The starting design is a 120-residue nanobody that sets all three CDRs against the strands and adjoining loops of a carbohydrate-binding protein from Actinomycetes. The structures and effects on binding described here are a prediction model's estimates, and none has been measured.

Target sequence: MSTEVTTDEGGGQNVTGIGDGDVLRFDDVDFGATPLTQMIVRVASGAQGGESGIISVRLDSPTGPVVGDLAVASTGGWQSWRTVPGNLRATTGVHTVYVTFASGQPRDFVNLNWVTFGR

Starting nanobody: QVQLQESGGGLVQPGGSLRLSCAASGSFIYILRSGWYRQTPGNQRELVATINALGKTKYADSLKGRFTISRENAENTVYLQMNSLKPEDTAIYYCKYFVSLSRGYFSAYWGQGTQVTVSS

In silico complex, binder last:
């Protein structure tokens, strides 16, 4: 895992080199008082040969229950960005968010630019 | 700002052992992954071993069984135990940390490298 300059709109950096068993941590994420029920990720994947995987969100523990997940496959390039929505268990308040990555194969399968939450 | 302190390299006879260590200090919240890479002249850095925040390890296939990665969380230190050393293990060994800083920022840091020489 590393960071690199993104070609995605808005600029900045994306996380690259993400494979099976990797973890990201976001501190002090405020879901607010009204429950949020959607997770949204900005991803790119140049994976070849059908490499795919699952992005999961867990609250307050990297091994806790999954509160939302979604599948990711190739987007046609490591800088070919797509916005992918998924369902999230109704969540309020401030949490540490762990984003965990799983794949059935050992190669890197996804780049992540950002994650956000909504209704 | 993160600083890495590598130690444990040096000269060793074939069949010998070395233990590399890399301590991380500075302003970071969480170590997401740490590990070791090595480089010989004229070649790219290659993976040796990594360990993530959950204790999951990955090794280069050719090194599995001879090298063991471990970490000490209280000291923010990653270790590489290298056993049964061979002349082809001669390289500069670099530690790498991937950390969470703050407010969703992440960064990778590299050590300056430590020489391991296995004399024939």
């Amino acid at each position: 895992m590393s960071t690199e300059v993104t070609t995605d709109e808005g600029g900045g950096q994306n996380v690259t080199g993400i494979g099976d068993g990797d973890v990201l941590r976001f501190d002090d994420v405020d879901f607010g008082a009204t429950p949020l029920t959607q997770m949204i990720v900005r991803v790119a994947s140049g994976a070849q040969g059908g490499e795919s995987g699952i992005i999961s969100v867990r609250l307050d523990s990297p091994t806790g229950p999954v509160v939302g997940d979604l599948a990711v496959a190739s987007t046609g390039g490591w800088q070919s960005w797509r916005t992918v929505p998924g369902n999230l268990r109704a969540t309020t308040g401030v949490h540490t968010v762990y984003v965990t990555f799983a794949s059935g194969q050992p190669r890197d399968f996804v780049n992540l630019n950002w994650v956000t939450f909504g209704r | 700002q993160v600083q890495l302190q590598e130690s444990g390299g040096g000269l060793v006879q074939p069949g010998g052992s070395l233990r590399l260590s890399c301590a991380a200090s500075g302003s970071f919240i969480y170590i997401l992954r740490s590990g070791w890479y090595r480089q010989t002249p004229g070649n790219q850095r290659e993976l040796v071993a990594t360990i993530n925040a959950l204790g999951k390890t990955k090794y280069a296939d050719s090194l599995k069984g001879r090298f063991t990665i471990s970490r000490e969380n209280a000291e923010n230190t990653v270790y590489l135990q290298m056993n049964s050393l061979k002349p082809e293990d001669t390289a500069i060994y670099y530690c790498k940390y991937f950390v969470s800083l703050s407010r969703g920022y992440f960064s990778a840091y590299w050590g300056q490298g430590t020489q391991v020489t296995v004399s024939s």

Numbering is sequential along each chain and follows no antibody scheme. CDR1 lies over target M1, D22, L24, R25 and Y98. CDR2 meets the target's D20–V23 stretch and P62, while CDR3 covers its N-terminus, V15, L24 and F26. Mutations are always in the nanobody, and each mutant is made from the current lead, initially this design.

F106I replaces a CDR3 ring that rests on target V15, L24 and F26. The change greatly decreases predicted affinity. No reliable pose emerges, perhaps because isoleucine cannot span this hydrophobic patch.

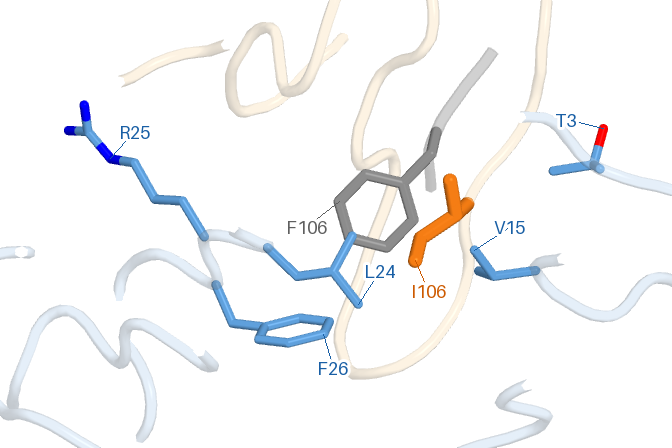
F106I beside target V15, L24 and F26, with the old side chain gray, the new one orange and target residues blue. Only one of the repeated predictions is pictured each time, with dashes for its possible hydrogen bonds; the discussion ignores those that don't recur across predictions.

F28D, L32I and S100Q come together: F28 has no steady contact, L32 leans on target L24, and S100 grazes target R25 and D27. Compared with the current lead, the mutant is predicted to reduce affinity. Its placement is uncertain, and no single mutation can be blamed.

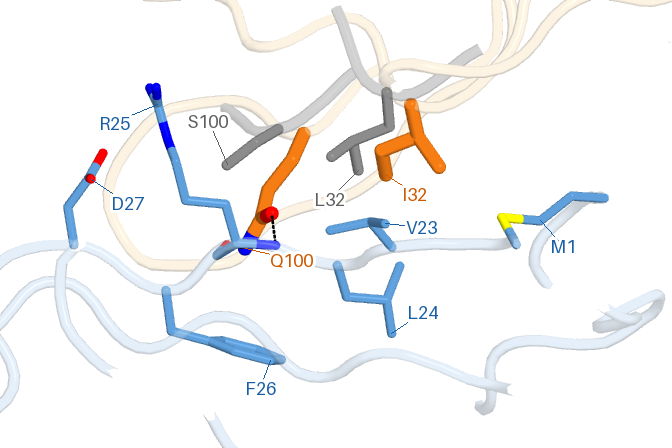
L32I and S100Q near target L24, R25 and D27.

G55D adds an acidic side chain at a CDR2 position with no steady target contact. With it in place, predicted binding rises, and the mutant becomes the current lead. D55 also finds no partner, and binder L54 loses its contact with target V23, so the contacts do not explain the gain.

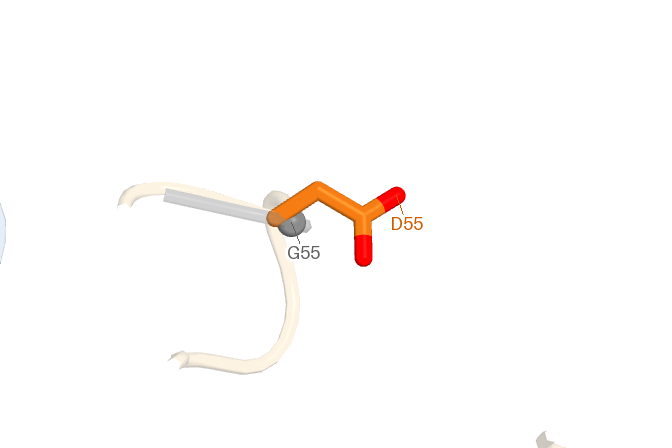
G55D, with no target residue close enough to draw.

L32Y, F106L and S107R alter the leucine against target L24, the ring on target V15, L24 and F26, and a serine skimming target T3. With these introduced, computed affinity falls steeply. The complex is poorly defined; losing the ring may contribute, but its effect is not isolated.

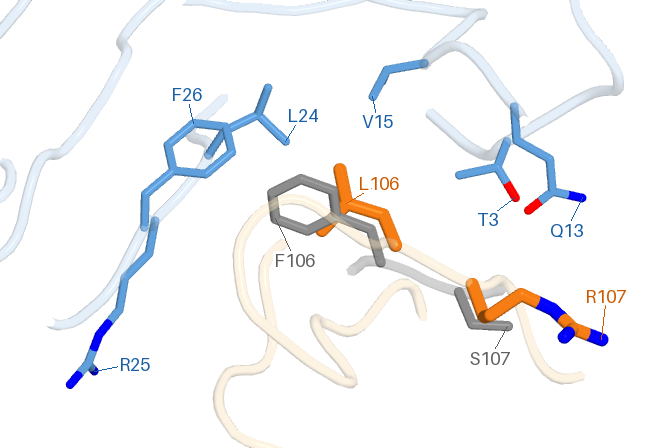
F106L and S107R near target T3, V15, L24 and F26.

Y30F, N52T and S102A change a tyrosine against target R25, an asparagine hydrogen-bonded to the target G21 backbone, and a serine without steady contact. Once they are made, the modelled interaction is strengthened, and all three join the current lead. F30 lies against target R25 and Y98, while T52 keeps the hydrogen bond and adds packing with target G21 and D22. Binder I29 now reaches target D27, and binder A53 and L54 reach target V23, though some contacts lapse, including binder K58's bond to target D20. A snugger CDR2 may help, but the credit belongs to the set.

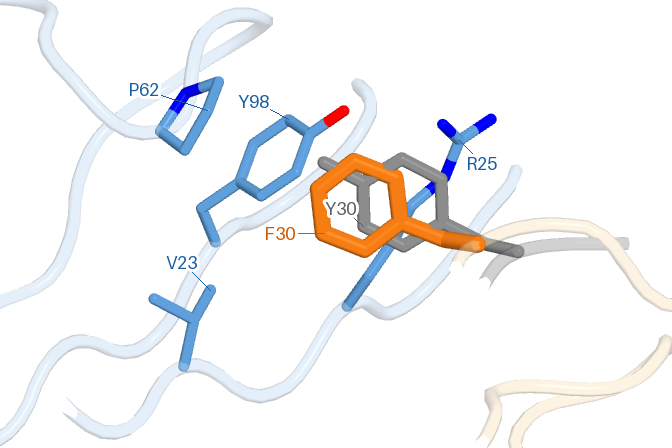
Y30F beside target R25 and Y98.

L32T, T52N and S100Q affect residues touching target L24, target G21 and D22, and, faintly, target R25, respectively. Together they sharply decrease expected affinity, leaving no dependable pose. Earlier leads dock with N52, so that reversion alone seems an unlikely explanation.

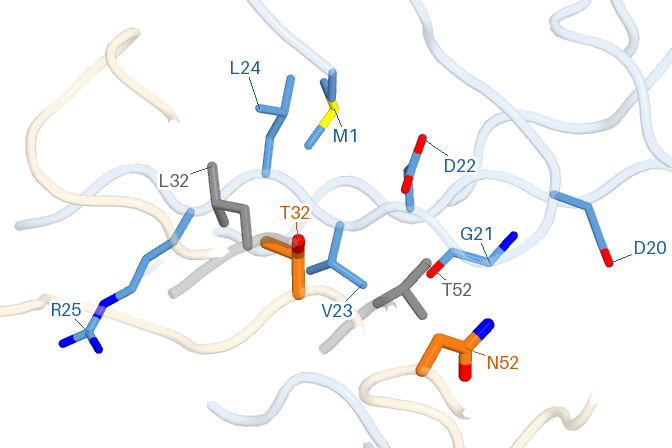
T52N and L32T near target G21, D22 and L24.

S100Q alone lengthens the serine that brushes target R25. It is predicted to reduce affinity greatly relative to the current lead. Q100 lies against target R25 and hydrogen-bonds to its backbone and to target D27, while binder I29 loses hold of D27. The glutamine may displace its neighbour, though the contacts hardly explain so large a loss.

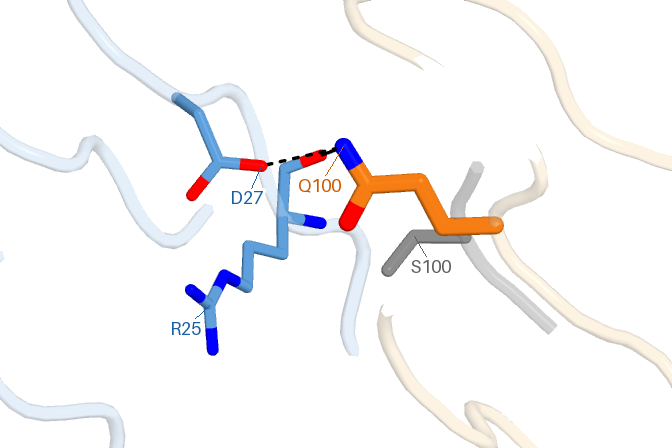
S100Q beside target R25 and D27.

L54N, F98V and F106I replace three hydrophobic residues. L54 sits on target G21, V23 and P62, F98 on target M1, S2, T3 and V15, and F106 on target V15, L24 and F26. With these mutations in place, modelled binding falls heavily. No clear pose remains, plausibly because several patches lose cover at once.

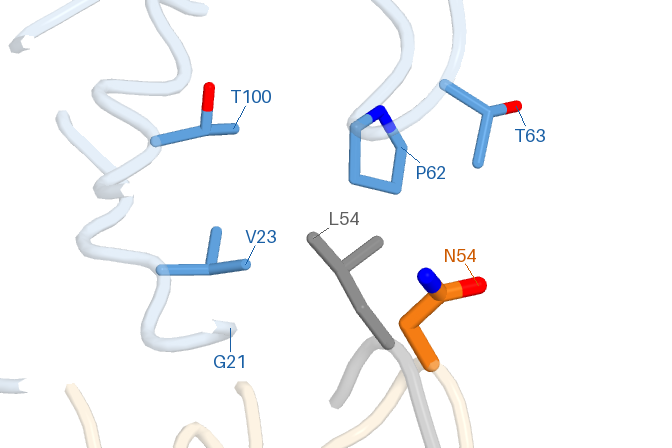
L54N laid onto the earlier design's pose, near target G21, V23 and P62.

G104L puts a side chain on a CDR3 glycine that just reaches target F26. With it introduced, predicted affinity drops sharply, even though L104 nestles against that ring. The loop may need a backbone shape that glycine adopts more easily.

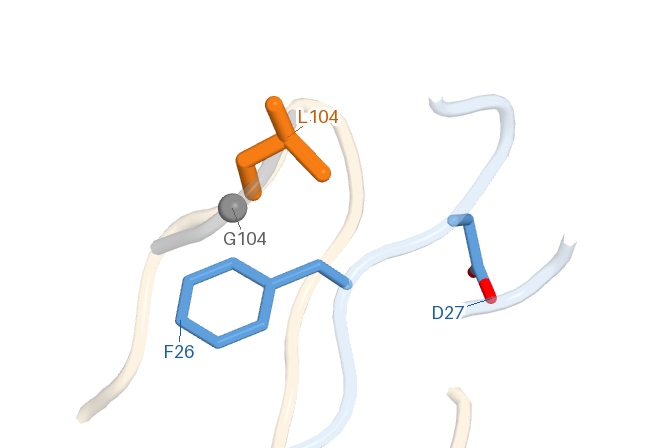
G104L beside target F26 and D27.

F30Y restores the hydroxyl to the ring lying on target R25 and Y98. Once it is made, the computed interaction is roughly preserved, and the current lead keeps F30. Both contacts persist, suggesting that the ring matters and the hydroxyl adds little.

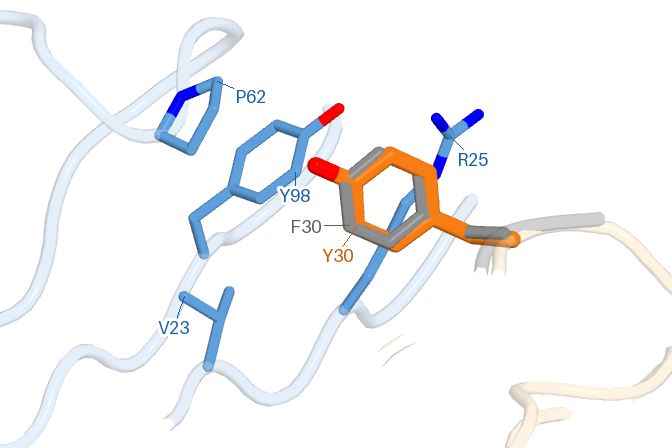
F30Y beside target R25 and Y98.

I29R, F98I and G104L change the isoleucine against target D27, the ring over the target's N-terminus and V15, and the glycine near target F26. The combination greatly decreases predicted affinity and gives no trustworthy pose. G104L is costly alone, so the others' share is unclear.

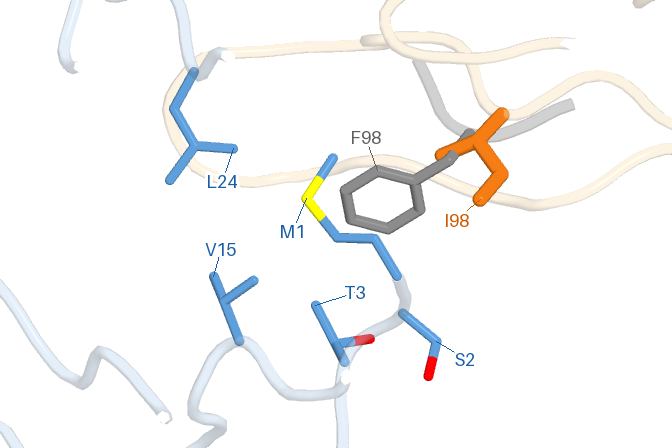
F98I near target M1, S2, T3 and V15.

T52A trims the threonine that hydrogen-bonds to the target G21 backbone and presses on target G21 and D22. Against the current lead, it is predicted to reduce affinity severely. The pose becomes uncertain, probably because alanine has no side-chain group to make that bond.

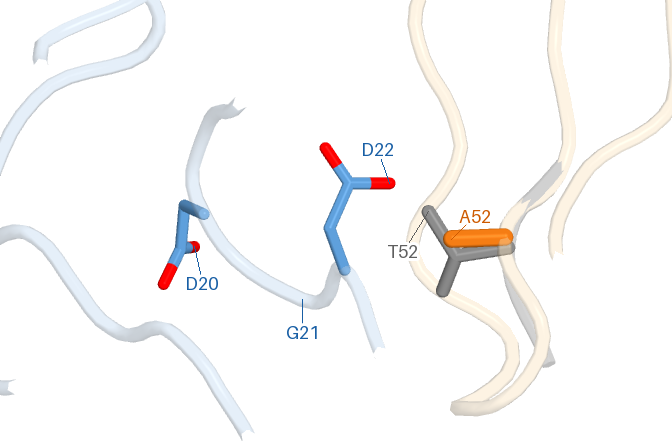
T52A laid onto the earlier design's pose, near target D20, G21 and D22.

F98A removes the ring covering target M1, S2, T3 and V15. With alanine in place, expected binding falls steeply. A98 only grazes target M1, and binder K96 loses its bond to that residue's backbone. Binder L32 gains contact with target M1, but apparently cannot replace the ring's broad surface.

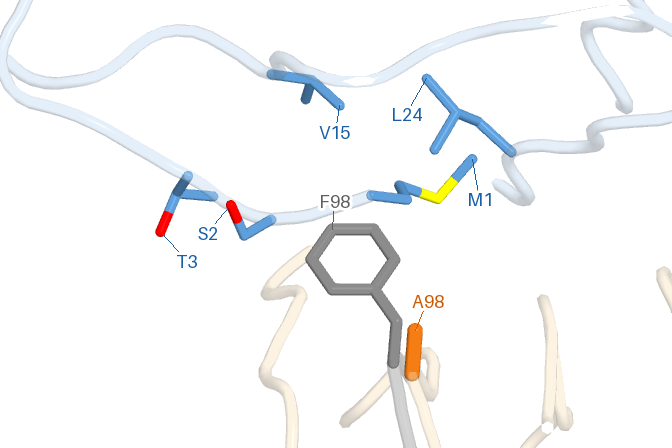
F98A near target M1, S2, T3 and V15.

T52S takes the methyl from the threonine on target G21 and D22. With serine introduced, computed affinity holds about steady, and the current lead keeps T52. S52 retains the hydrogen bond but not the packing, and binder R33 and A53 shed contacts while binder K58 gains a salt bridge to target D108. Set beside T52A, this suggests that the hydroxyl matters more than the methyl.

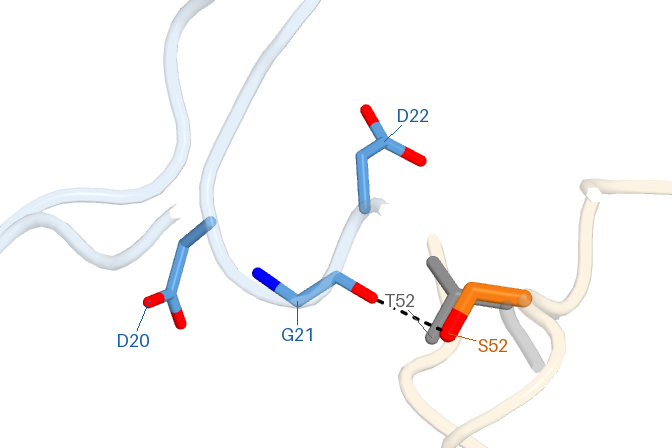
T52S beside target D20, G21 and D22.

R33K, K58R and F106D span all three CDRs. R33 forms a salt bridge with target D22, bonds to the target G17 backbone and touches target M1; K58 skims target P106 and D108; F106 covers target V15, L24 and F26. Once the mutations are made, the predicted interaction is badly undermined, with no settled pose. A charge on the hydrophobic patch is a plausible cause, though not an isolated one.

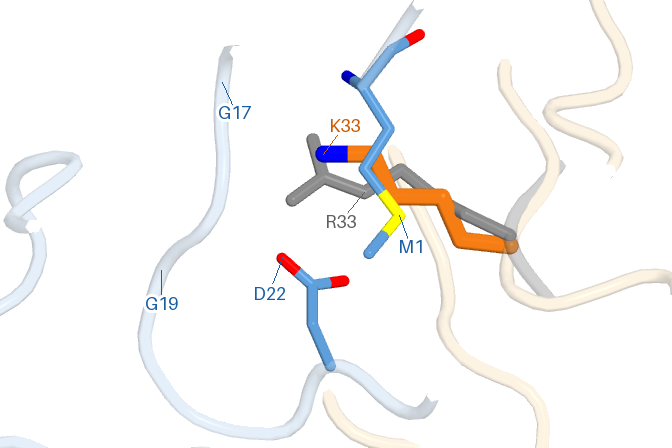
R33K laid onto the earlier design's pose, near target M1, G17 and D22.

L54G deletes the side chain resting on target G21, V23 and P62. This greatly decreases modelled affinity, and the nanobody cannot be placed reliably. Lost hydrophobic contact and a looser CDR2 could both contribute.

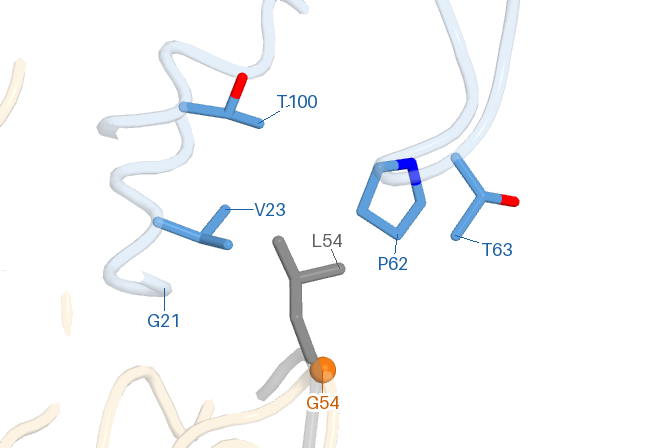
L54G laid onto the earlier design's pose, near target G21, V23 and P62.

K58Y replaces the lysine in marginal contact with target P106 and D108. It is predicted to enhance affinity, and the mutant becomes the current lead. Y58 hydrogen-bonds to the target D20 backbone and lies against target P106, so tyrosine seems to suit a site offering both a polar backbone and a proline ring. Binder S100 gains a bond to the target R25 backbone, while binder R33, L54 and K56 let go of target G17, P62 and G21, respectively.

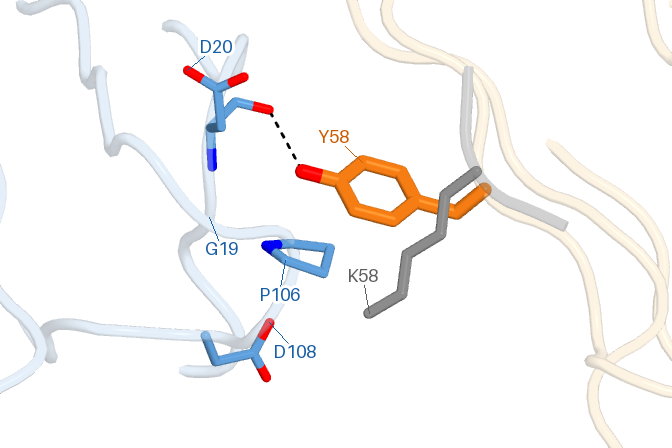
K58Y near target D20, P106 and D108.

L101Y enlarges a CDR3 residue with no steady target contact. With it in place, predicted binding falls sharply. Y101 merely brushes target D27, binder I29 loses that residue, and binder S100 loses its bond to target R25. The ring may disturb the neighbouring loops.

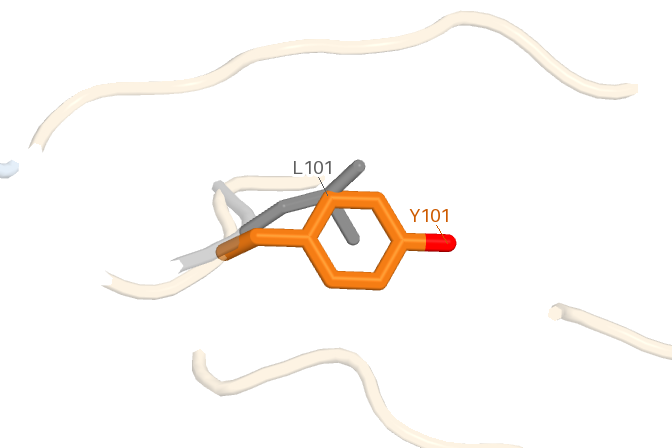
L101Y, with no target residue close enough to draw.

F28D, S34M and S100Q change two CDR1 residues without steady contacts and the serine now bonded to the target R25 backbone. With these introduced, expected affinity drops far below the current lead's, and no convincing pose forms. S100Q could account for this, given its effect alone, but the others may contribute.

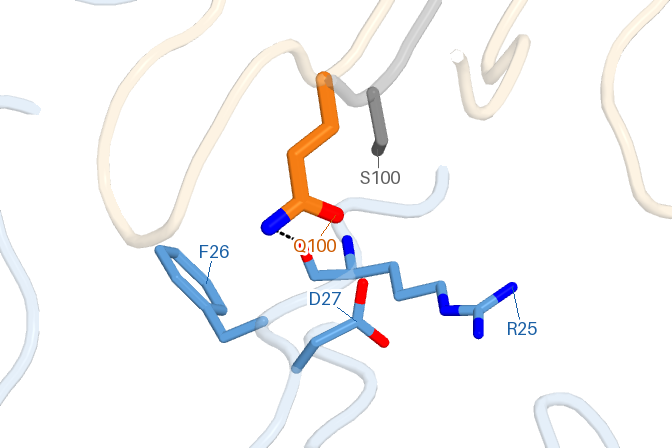
S100Q near target R25, F26 and D27.

The best design carries Y30F, N52T, G55D, K58Y and S102A. It is predicted to bind far better than the start, with a confidently modelled interface.

Final nanobody: QVQLQESGGGLVQPGGSLRLSCAASGSFIFILRSGWYRQTPGNQRELVATITALDKTYYADSLKGRFTISRENAENTVYLQMNSLKPEDTAIYYCKYFVSLARGYFSAYWGQGTQVTVSS

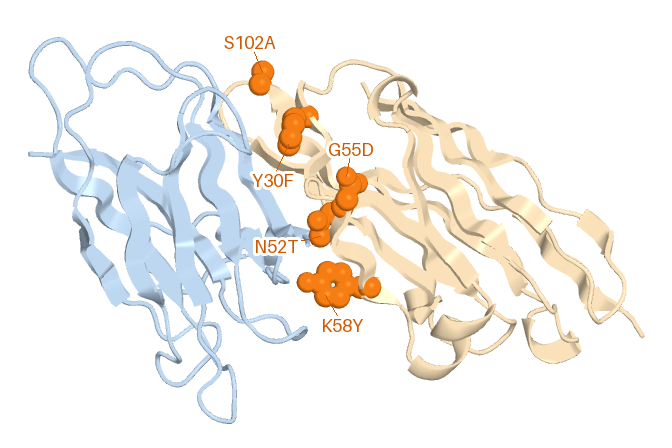
The whole final complex, with the target pale blue, the binder pale orange and side chains that differ from the start as orange spheres.

For this target, the predictions favor phenylalanines at binder positions 98 and 106, covering the target's N-terminus and its V15, L24 and F26 patch. Along the target's D20–V23 stretch, they favor a small hydroxyl side chain at binder position 52, leucine at 54, and tyrosine at 58, which also reaches target P106. Phenylalanine or tyrosine serves at binder position 30, and aspartate is preferred to glycine at 55 for reasons the contacts leave open. Binder L32 on target L24, and the salt bridges from binder R33 and K56 to target D22 and D20, persist but are not tested singly. The predictions disfavor shrinking the hydrophobic anchors, removing the hydrogen bond at binder position 52, and adding bulk at 100, 101 or 104, even when the larger side chain makes new contacts.